# Reading a Helical Minibinder Against Adenine Phosphoribosyltransferase

The target is adenine phosphoribosyltransferase.

Target sequence: MAKTYTLNVAGLTRELTICKVNDHMDIAAFIMLGDAELTVAAAAELLKKCPDFDILLTAEAKGIPLAHEMSRQSGKPYVCARKGVKLYMPDPVVVEDQSITTAGKQKLVIDRKELDKMSGKRVLVVDDVISTGGSLKALDELAEQTQCTIVGQAAVLAEGDAAQRKDIIFLEPLPLFLH

Starting design, a 74-residue minibinder: MRFMYYYYEIYYLRYLLRRRGAAGDAEDIRRLEALLDRMENLADDYENGYRDDADIEAEYNDIVREFREIEARQ

Computed backbone of the complex, before any changes:
């Protein structure tokens, strides 16, 4: 029988399946995709906690529903980084993680026209869950390709020791179960 | 799944080093954090079909190789 972790977030309750991942750890599997109710509620709570901003930045795929709903509720636009160059990008801007010497499998791409929407703007970077913060760092590096001000980094949950960070905005911790 | 197994093996070693608090571990902790980011991205690419299986396997093997090098020094 699968055990569950009861998550209370944004005034909602969700039962997360606990999965054994190795001899030392279990995790609670958080899935926001397909959960419109949670997305709407989490967006509302995050907007209360975030500093003033002009535009949202996220990456495909899991961050898009949250960014879209925060955009809808706030009336502010959002832009989305992609994982690869698309045919409709006549002037793609590509960021590879410069702290890693790996063959460019951690690319984020945005067309120059979309990137320029952030120029001169206060940018809020969003994702569904922050674990190590690498995805947020890559988005920050992408935004730095134009003249903008990153005013915050926000997610619904902070996993494990990310919940100890004081430089991110999140609604609830997501625990890891150590043995 | 192999991604989950090694992702959390890497996380666990990083957790142990951070708890130990030795100043000499800072570089290894930084390297483990980079490996976590790579494995997370790799799992996402696999789940969403962004890359073919050969590319996935090659990157997976590179991540595990570097993890084992760090692990062996402990």
């Amino acid at each position: 029988m699968a055990k569950t972790y009861t998550l209370n977030v944004a005034g909602l309750t969700r039962e997360l399946t606990i999965c054994k991942v190795n001899d030392h750890m279990d995790i609670a599997a958080f899935i926001m995709l397909g959960d419109a109710e949670l997305t709407v509620a989490a967006a509302a709570e995050l907007l209360k906690k975030c500093p003033d901003f002009d535009i949202l930045l996220t990456a495909e795929a899991k961050g898009i529903p949250l960014a879209h709903e925060m955009s809808r509720q706030s009336g502010k636009p959002y832009v989305c980084a992609r994982k690869g160059v698309k045919l409709y990008m006549p002037d793609p801007v590509v960021v590879e993680d410069q702290s890693i010497t790996t063959a460019g499998k951690q690319k984020l791409v945005i067309d120059r026209k979309e990137l320029d929407k952030m120029s001169g703007k206060r940018v809020l970077v969003v994702d569904d869950v922050i674990s190590t913060g690498g995805s947020l760092k890559a988005l920050d590096e992408l935004a730095e390709q134009t003249q903008c001000t990153i005013v915050g980094q926000a997610a619904v949950l902070a996993e494990g020791d990310a919940a100890q960070r004081k430089d991110i905005i999140f609604l609830e911790p997501l625990p890891l179960f150590l043995h | 799944m192999r991604f989950m197994y090694y992702y959390y093996e890497i996380y666990y070693l990083r957790y142990l080093l951070r708890r130990r608090g030795a100043a000499g571990d800072a570089e290894d902790i930084r390297r483990l954090e980079a490996l976590l980011d790579r494995m997370e991205n790799l799992a996402d690419d696999y789940e969403n079909g962004y890359r073919d299986d050969a590319d996935i396997e090659a990157e997976y093997n590179d991540i595990v190789r570097e993890f084992r090098e760090i692990e062996a020094r402990q």

The structures and binding effects described here were all computed; none was measured in an experiment.

## Helix 2 beside T132

The first design carried two edits in the binder's helix 2, L36V and E47P. In the starting design, the first incumbent, L36 lay against the target's T132, while E47 had no steady target contact. Consider L36V with E47P, which was predicted to leave binding about where it was. The incumbent therefore stayed. V36 still rested on T132, and P47 touched nothing. Binder residues Y11 and R14 gained packing on T132, but Y7 and D37 lost hydrogen bonds to S131 and T132. One likely reason for the small change is that valine, like leucine, is nonpolar and can fill much the same role.

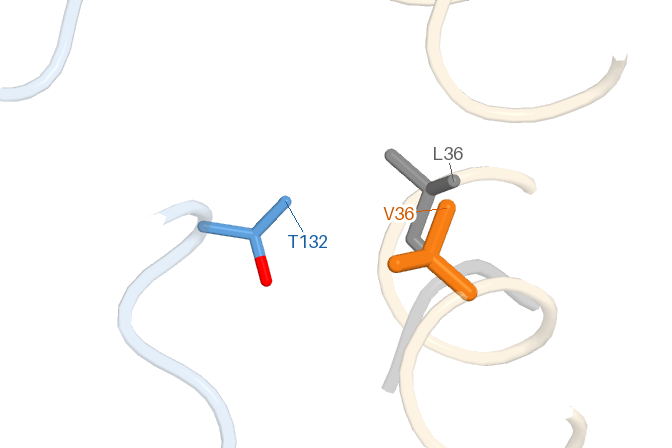
L36V in the binder beside target residue T132, with the old side chain in gray, the new one in orange and the target in blue. The close-ups each come from a single predicted structure, whose polar contacts are dashed; some don't hold up in repeat predictions, and the text doesn't count them.

## Helix 1 over M25 and L178

The next design paired Y12D in helix 1 with D37E in helix 2. Y12 packed against the target's H24, M25 and L178. D37 hydrogen-bonded to T132 but sat near D97, which is also negative. In the Y12D and D37E variant, the predicted interaction with the target was greatly weakened, and the incumbent stayed. The model gave no dependable placement for this binder, so its new contacts cannot be read. Aspartate is small and charged, so it probably could not replace a tyrosine ring against M25 and L178. The share owed to D37E is unknown.

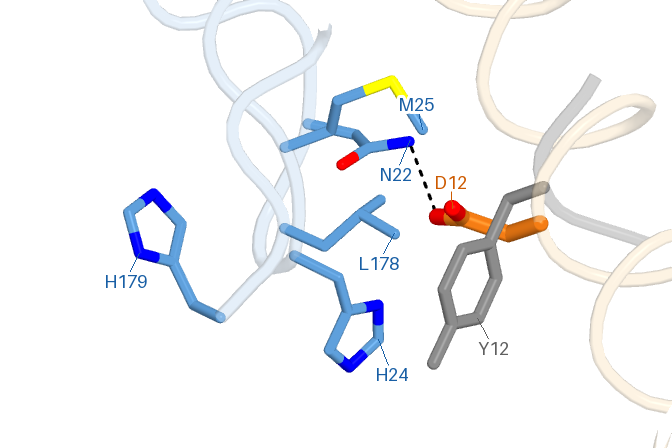
Y12D in the binder, near target residues H24, M25 and L178.

## The far end of helix 2, near A61 and K62

Two more helix 2 edits followed, L42A and N48F. Neither L42 nor N48 had a steady contact with the target. The variant with both edits was predicted to show stronger binding than the incumbent, a plain gain, and it became the new incumbent. F48 now packed against the target's L33, A61 and K62, while A42 still touched nothing. Nearby, D45 formed a salt bridge with K83, and E40 hydrogen-bonded to T132. The large nonpolar ring of F48 probably helped by covering surface that N48 had left untouched, though the two edits were never separated.

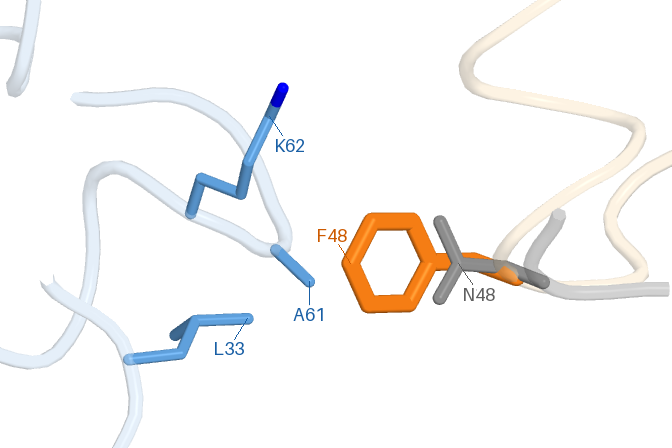
N48F in the binder, near target residues L33, A61 and K62.

## Helix 1 from N22 to D161

Y5R and Y11F came next, both in helix 1. Y5 packed on the target's N22 and hydrogen-bonded to it through its own backbone. Y11 packed on M25 and L176, and its side chain hydrogen-bonded to both the side chain and the backbone of D161. As a result of Y5R and Y11F, predicted affinity toward the target was lost, and by a large margin; the incumbent stayed. R5 made no steady contact. F11 kept its packing on M25 and L176 but lost both bonds to D161, as expected for a ring without a hydroxyl. Which edit cost more is unclear.

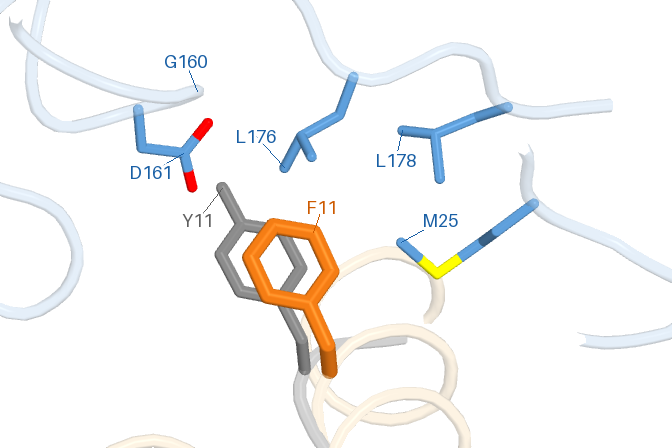
Y11F in the binder, near target residues M25, D161 and L176.

The following design changed Y7W in helix 1 and Y50L in the loop after helix 2. Y7 packed on the target's T132. Y50 packed on E60 and K83, and its side chain hydrogen-bonded to the backbone of A61. The binder with Y7W and Y50L was expected to bind far less avidly than the incumbent, which was kept. W7 packed on S131 instead. L50 still lay against E60 and K83 but, having no hydroxyl, could not keep the bond to A61. That loss alone seems too small to explain so large a drop, and the contacts do not settle the matter.

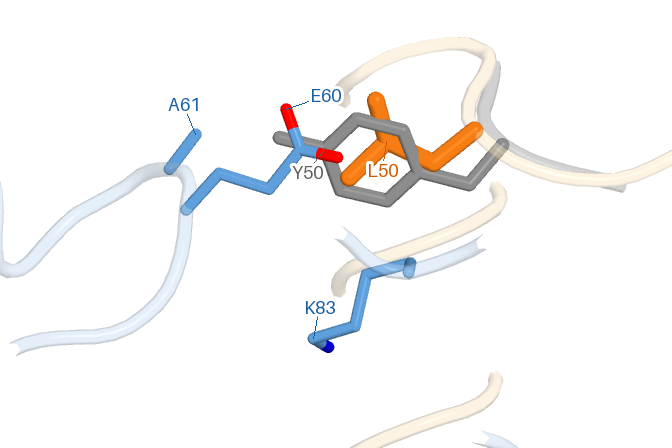
Y50L in the binder, near target residues E60, A61 and K83.

Next came Y5V and Y8M. Y5 had the N22 contacts already described. Y8 packed on the target's V21, M25, I27 and L176 and hydrogen-bonded to E159. Consider Y5V with Y8M, which was predicted to worsen binding, plainly but not drastically. The incumbent stayed. V5 only grazed V21. M8 kept all four of its packing partners but lost the bond to E159, which a methionine side chain is poorly suited to replace. E9 also lost contacts with N22 and H24, so the damage cannot be pinned on one edit.

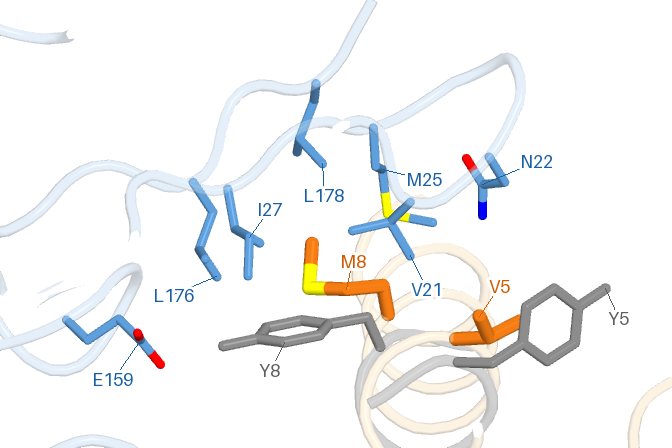
Y5V and Y8M in the binder, near target residues V21, N22, M25, I27 and E159.

## Helix 3 beside K105

This design joined E40K in helix 2 to E59D in helix 3. E40 hydrogen-bonded to the target's T132, and E59 packed on K105. In the E40K and E59D variant, the predicted interaction with the target was plainly strengthened, and this design became the incumbent. D59 kept its packing on K105 and added a salt bridge to it. K40 made no steady contact, and D44 lost its salt bridge with K83. The opposite charges of D59 and K105 offer a likely reason for the gain, although the contacts do not show why the shorter acid did better than glutamate, or whether K40 contributed.

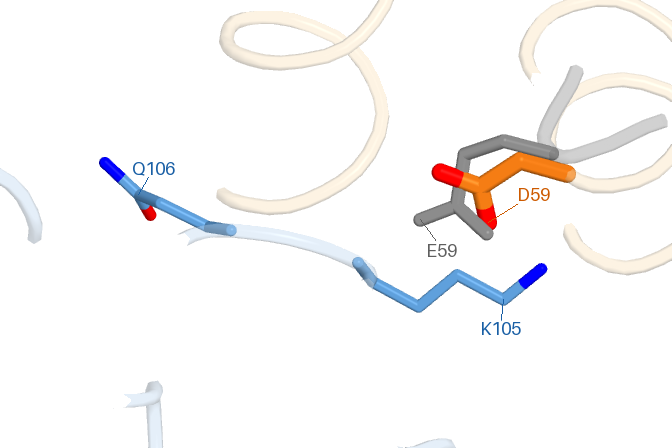
E59D in the binder, near target residues K105 and Q106.

## Helix 1 at D161, with the loop at K105

Y11I was then combined with R51F in the loop. Y11 still had its packing on M25 and L176 and its two bonds to D161. The side chain of R51 hydrogen-bonded to the backbone of the target's K105. The Y11I and R51F variant was predicted to show much weaker binding than the incumbent, which remained in place. I11 kept the packing but not the bonds to D161, and F51 packed on Q106 instead of bonding to K105. Isoleucine has no polar group to offer D161, a likely part of the loss.

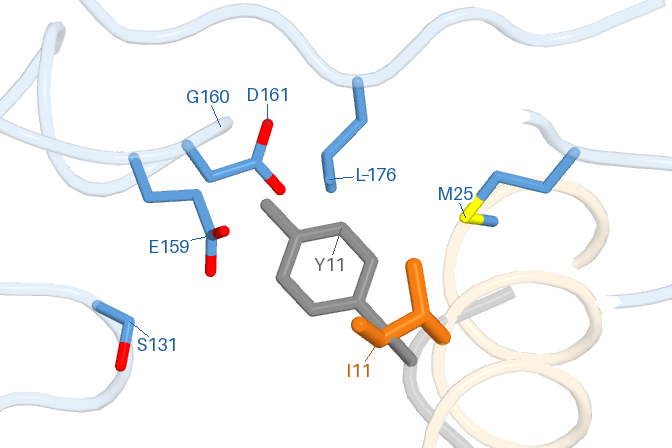
Y11I in the binder, near target residues M25, D161 and L176.

The same two positions then carried Y11V and R51E, starting from the same incumbent contacts. As a result of Y11V and R51E, a large share of the predicted affinity was lost, and the incumbent stayed. V11 touched only M25, and E51 merely brushed Q106. The salt bridge between the binder's R14 and the target's D161 also disappeared. Valine is both smaller than tyrosine and nonpolar, which probably cost packing as well as hydrogen bonds, but R51E may have added to the damage.

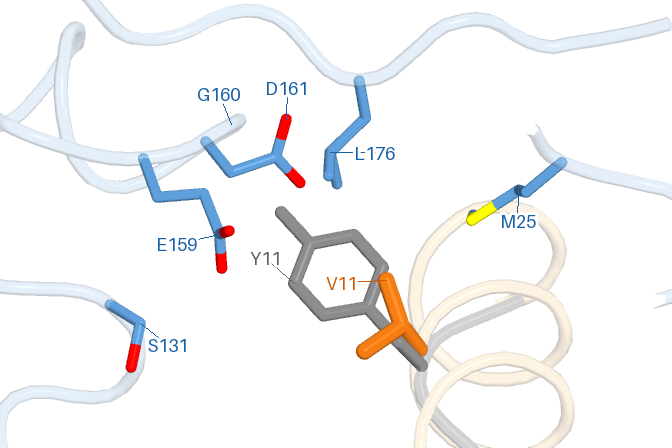
Y11V in the binder, near target residues M25, D161 and L176.

## Helix 1 over V21, N22 and E159

Here M4F was paired with Y8T. M4 packed on the target's V21 and I27. Y8 packed on V21, M25, I27, E159 and L176, and hydrogen-bonded to E159. The binder with M4F and Y8T was predicted to bind the target much less avidly than the incumbent, which was retained. F4 held on to both of its partners. T8 reached only V21 and M25, though it gained a hydrogen bond to N22. Threonine is probably too small to span the surface that tyrosine covered.

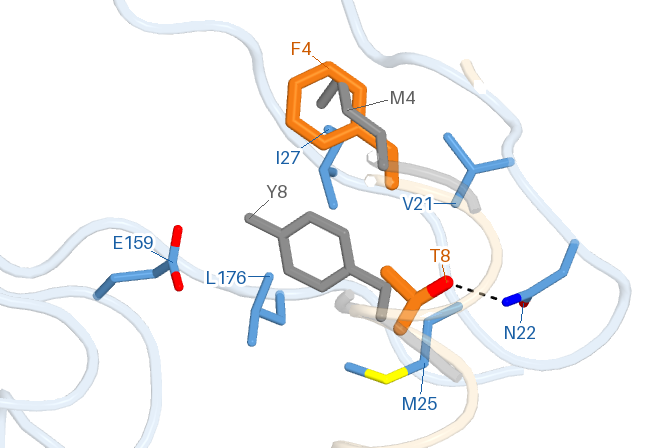
M4F and Y8T in the binder, near target residues V21, M25, I27, E159 and L176.

Y8W and E9L came next. Y8 had the contacts just listed, while E9 packed on the target's N22 and hydrogen-bonded to N22 and H24. Consider Y8W with E9L, which was predicted to worsen binding by a large margin, leaving the incumbent unchanged. W8 kept every packing partner but lost the bond to E159. L9 scarcely met N22, and Y5 lost its contacts there too. Leucine's side chain cannot form hydrogen bonds, a likely reason that E9's contacts vanished.

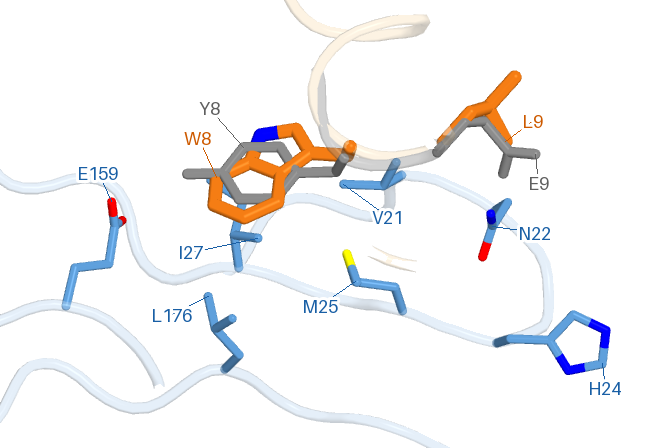
Y8W and E9L in the binder, near target residues N22, H24 and E159.

## Helices 2 and 3 around T132 and K105

L36Q and D59F formed the next pair. L36 packed on the target's T132, and D59 had its packing and salt bridge with K105. In the L36Q and D59F variant, the predicted interaction with the target was plainly weakened, so the incumbent stayed. Q36 still lay on T132. F59 moved to T101, A103 and Q106, and being uncharged it could not keep the salt bridge, the likeliest source of the loss. New hydrogen bonds from D37 and R38 evidently did not make up for it.

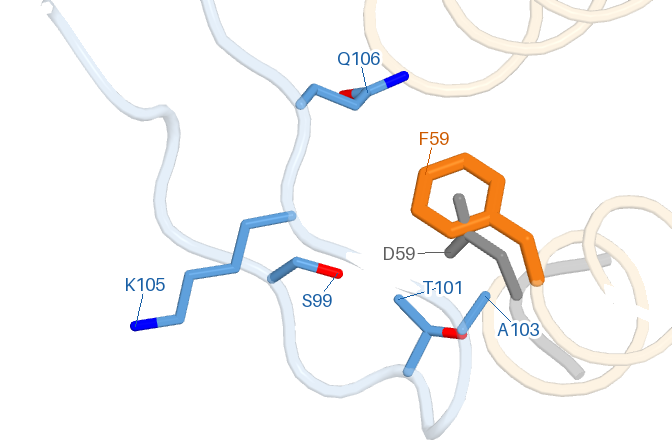
D59F in the binder, near target residues T101, A103, K105 and Q106.

L36Y was next combined with F48Y. L36 packed on T132, and F48 on the target's A61 and K62. The L36Y and F48Y variant was predicted to bind on par with the incumbent, which was kept. Y36 packed on S131 and T132 and hydrogen-bonded to S131 and E159. Y48 kept A61 but lost K62, and Y7 lost its bond to S131. The new polar contacts may simply have been offset by those losses.

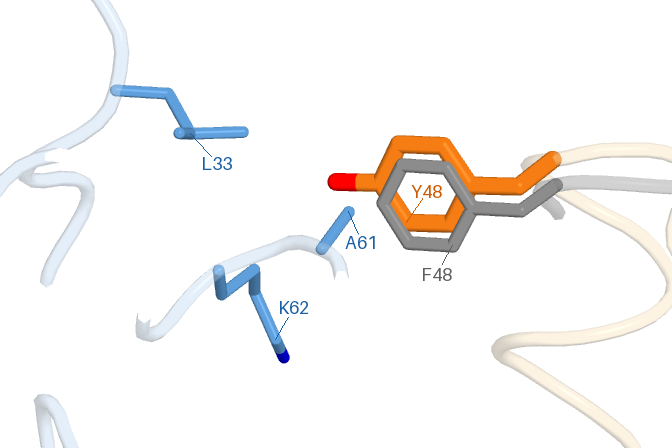
F48Y in the binder, near target residues A61 and K62.

## Helix 1 from H24 to L178

The next design held Y12R and R14Y. Y12 packed on the target's H24, M25 and L178, and R14 formed a salt bridge with D161. As a result of Y12R and R14Y, predicted affinity was lost on a large scale, and the incumbent stayed. The whole binder settled in a different position. R12 had no steady contact, while Y14 packed on T132 and D161 and hydrogen-bonded to D161. A charged arginine was probably a poor substitute for an aromatic ring beside M25 and L178, though losing R14's charge may also have hurt.

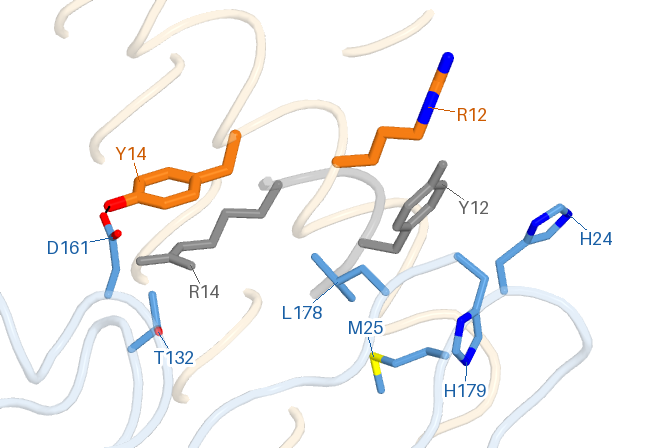
Y12R and R14Y in the binder, near target residues H24, M25, D161 and L178.

E9V was then joined to D44A in helix 2. E9 had its contacts with N22 and H24, and D44 formed a salt bridge with the target's K62. The binder with E9V and D44A was expected to bind far less avidly than the incumbent, which was kept. Its placement was too uncertain for contacts to be read. Both edits removed a charged side chain that had a polar partner, which is a plausible cause, but their shares cannot be divided.

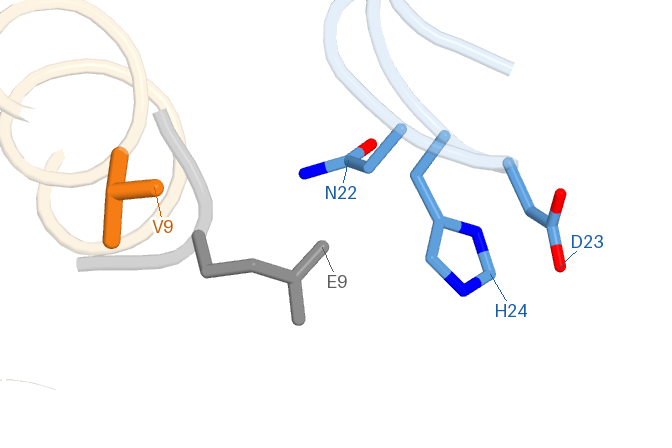
E9V in the binder, near target residues N22 and H24.

Y7I and Y8E followed. Y7 hydrogen-bonded to the target's S131, and Y8 had its broad packing and its bond to E159. Consider Y7I with Y8E, which was predicted to worsen binding greatly; the incumbent stayed. I7 made no steady contact. E8 packed on V21 and N22 and hydrogen-bonded to the backbone of N22, but it sat near D26, where two negative charges probably repel. Y11 lost its bonds to D161, and new contacts from K40 to S131 and E159 did not rescue the design.

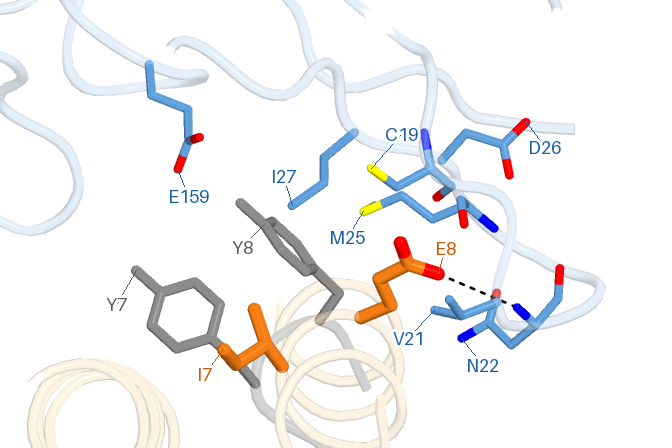
Y7I and Y8E in the binder, near target residues V21, N22, D26 and E159.

Y15Q was paired with L36S. Y15 packed on the target's L178, and L36 on T132. In the Y15Q and L36S variant, the predicted interaction with the target was plainly weakened, and the incumbent was unchanged. Q15 hydrogen-bonded to D161 but left L178, and S36 hardly reached T132. Both replacements are smaller and more polar, which probably cost nonpolar packing.

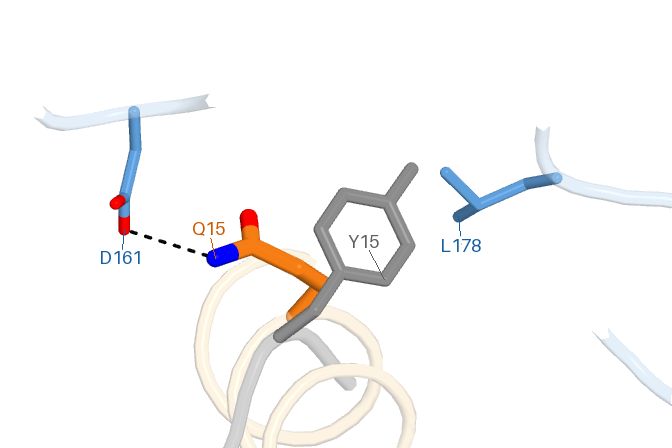
Y15Q in the binder, near target residues D161 and L178.

## The best design as a whole

The best design overall was the one that introduced E40K and E59D on top of L42A and N48F. Its predicted binding was far stronger than that of the starting design.

Best design: MRFMYYYYEIYYLRYLLRRRGAAGDAEDIRRLEALLDRMKNAADDYEFGYRDDADIEADYNDIVREFREIEARQ

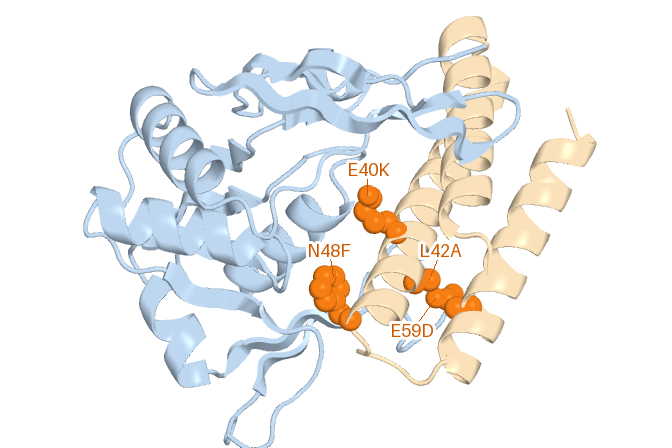
The whole complex, with the target in pale blue, the binder in pale orange and the side chains that differ from the starting design as orange spheres.

## What this target wants from a binder

The predictions favor a helix 1 rich in tyrosine. At position 11, phenylalanine, isoleucine and valine all lost the hydrogen bonds to D161, and all came with large predicted losses. At position 8, methionine, threonine, tryptophan and glutamate all lost the bond to E159; methionine's design fared least badly. Both sites seem to want a ring that also carries a hydroxyl. Position 12 appears to want an aromatic ring over M25 and L178, and neither aspartate nor arginine served there. Every one of these edits had a partner, so the pattern is suggestive rather than proven.

Around them, the predictions favor keeping Y5 and E9 at N22, Y7 near S131 and T132, R14 at D161 and Y15 on L178, with the same caution about paired edits.

Elsewhere, position 48 favors a large aromatic side chain against A61 and K62, and position 59 favors an acid facing K105. Position 36 tolerated valine and tyrosine, while glutamine and serine appeared only in weaker designs whose other edits may be to blame. D44, Y50 and R51 are best left alone until tested singly. The benefit of A42 and K40, which touch nothing steadily, remains unexplained.

Above all, avoid trading helix 1's hydroxyl-bearing rings for purely nonpolar side chains, and avoid placing negative charge near D26.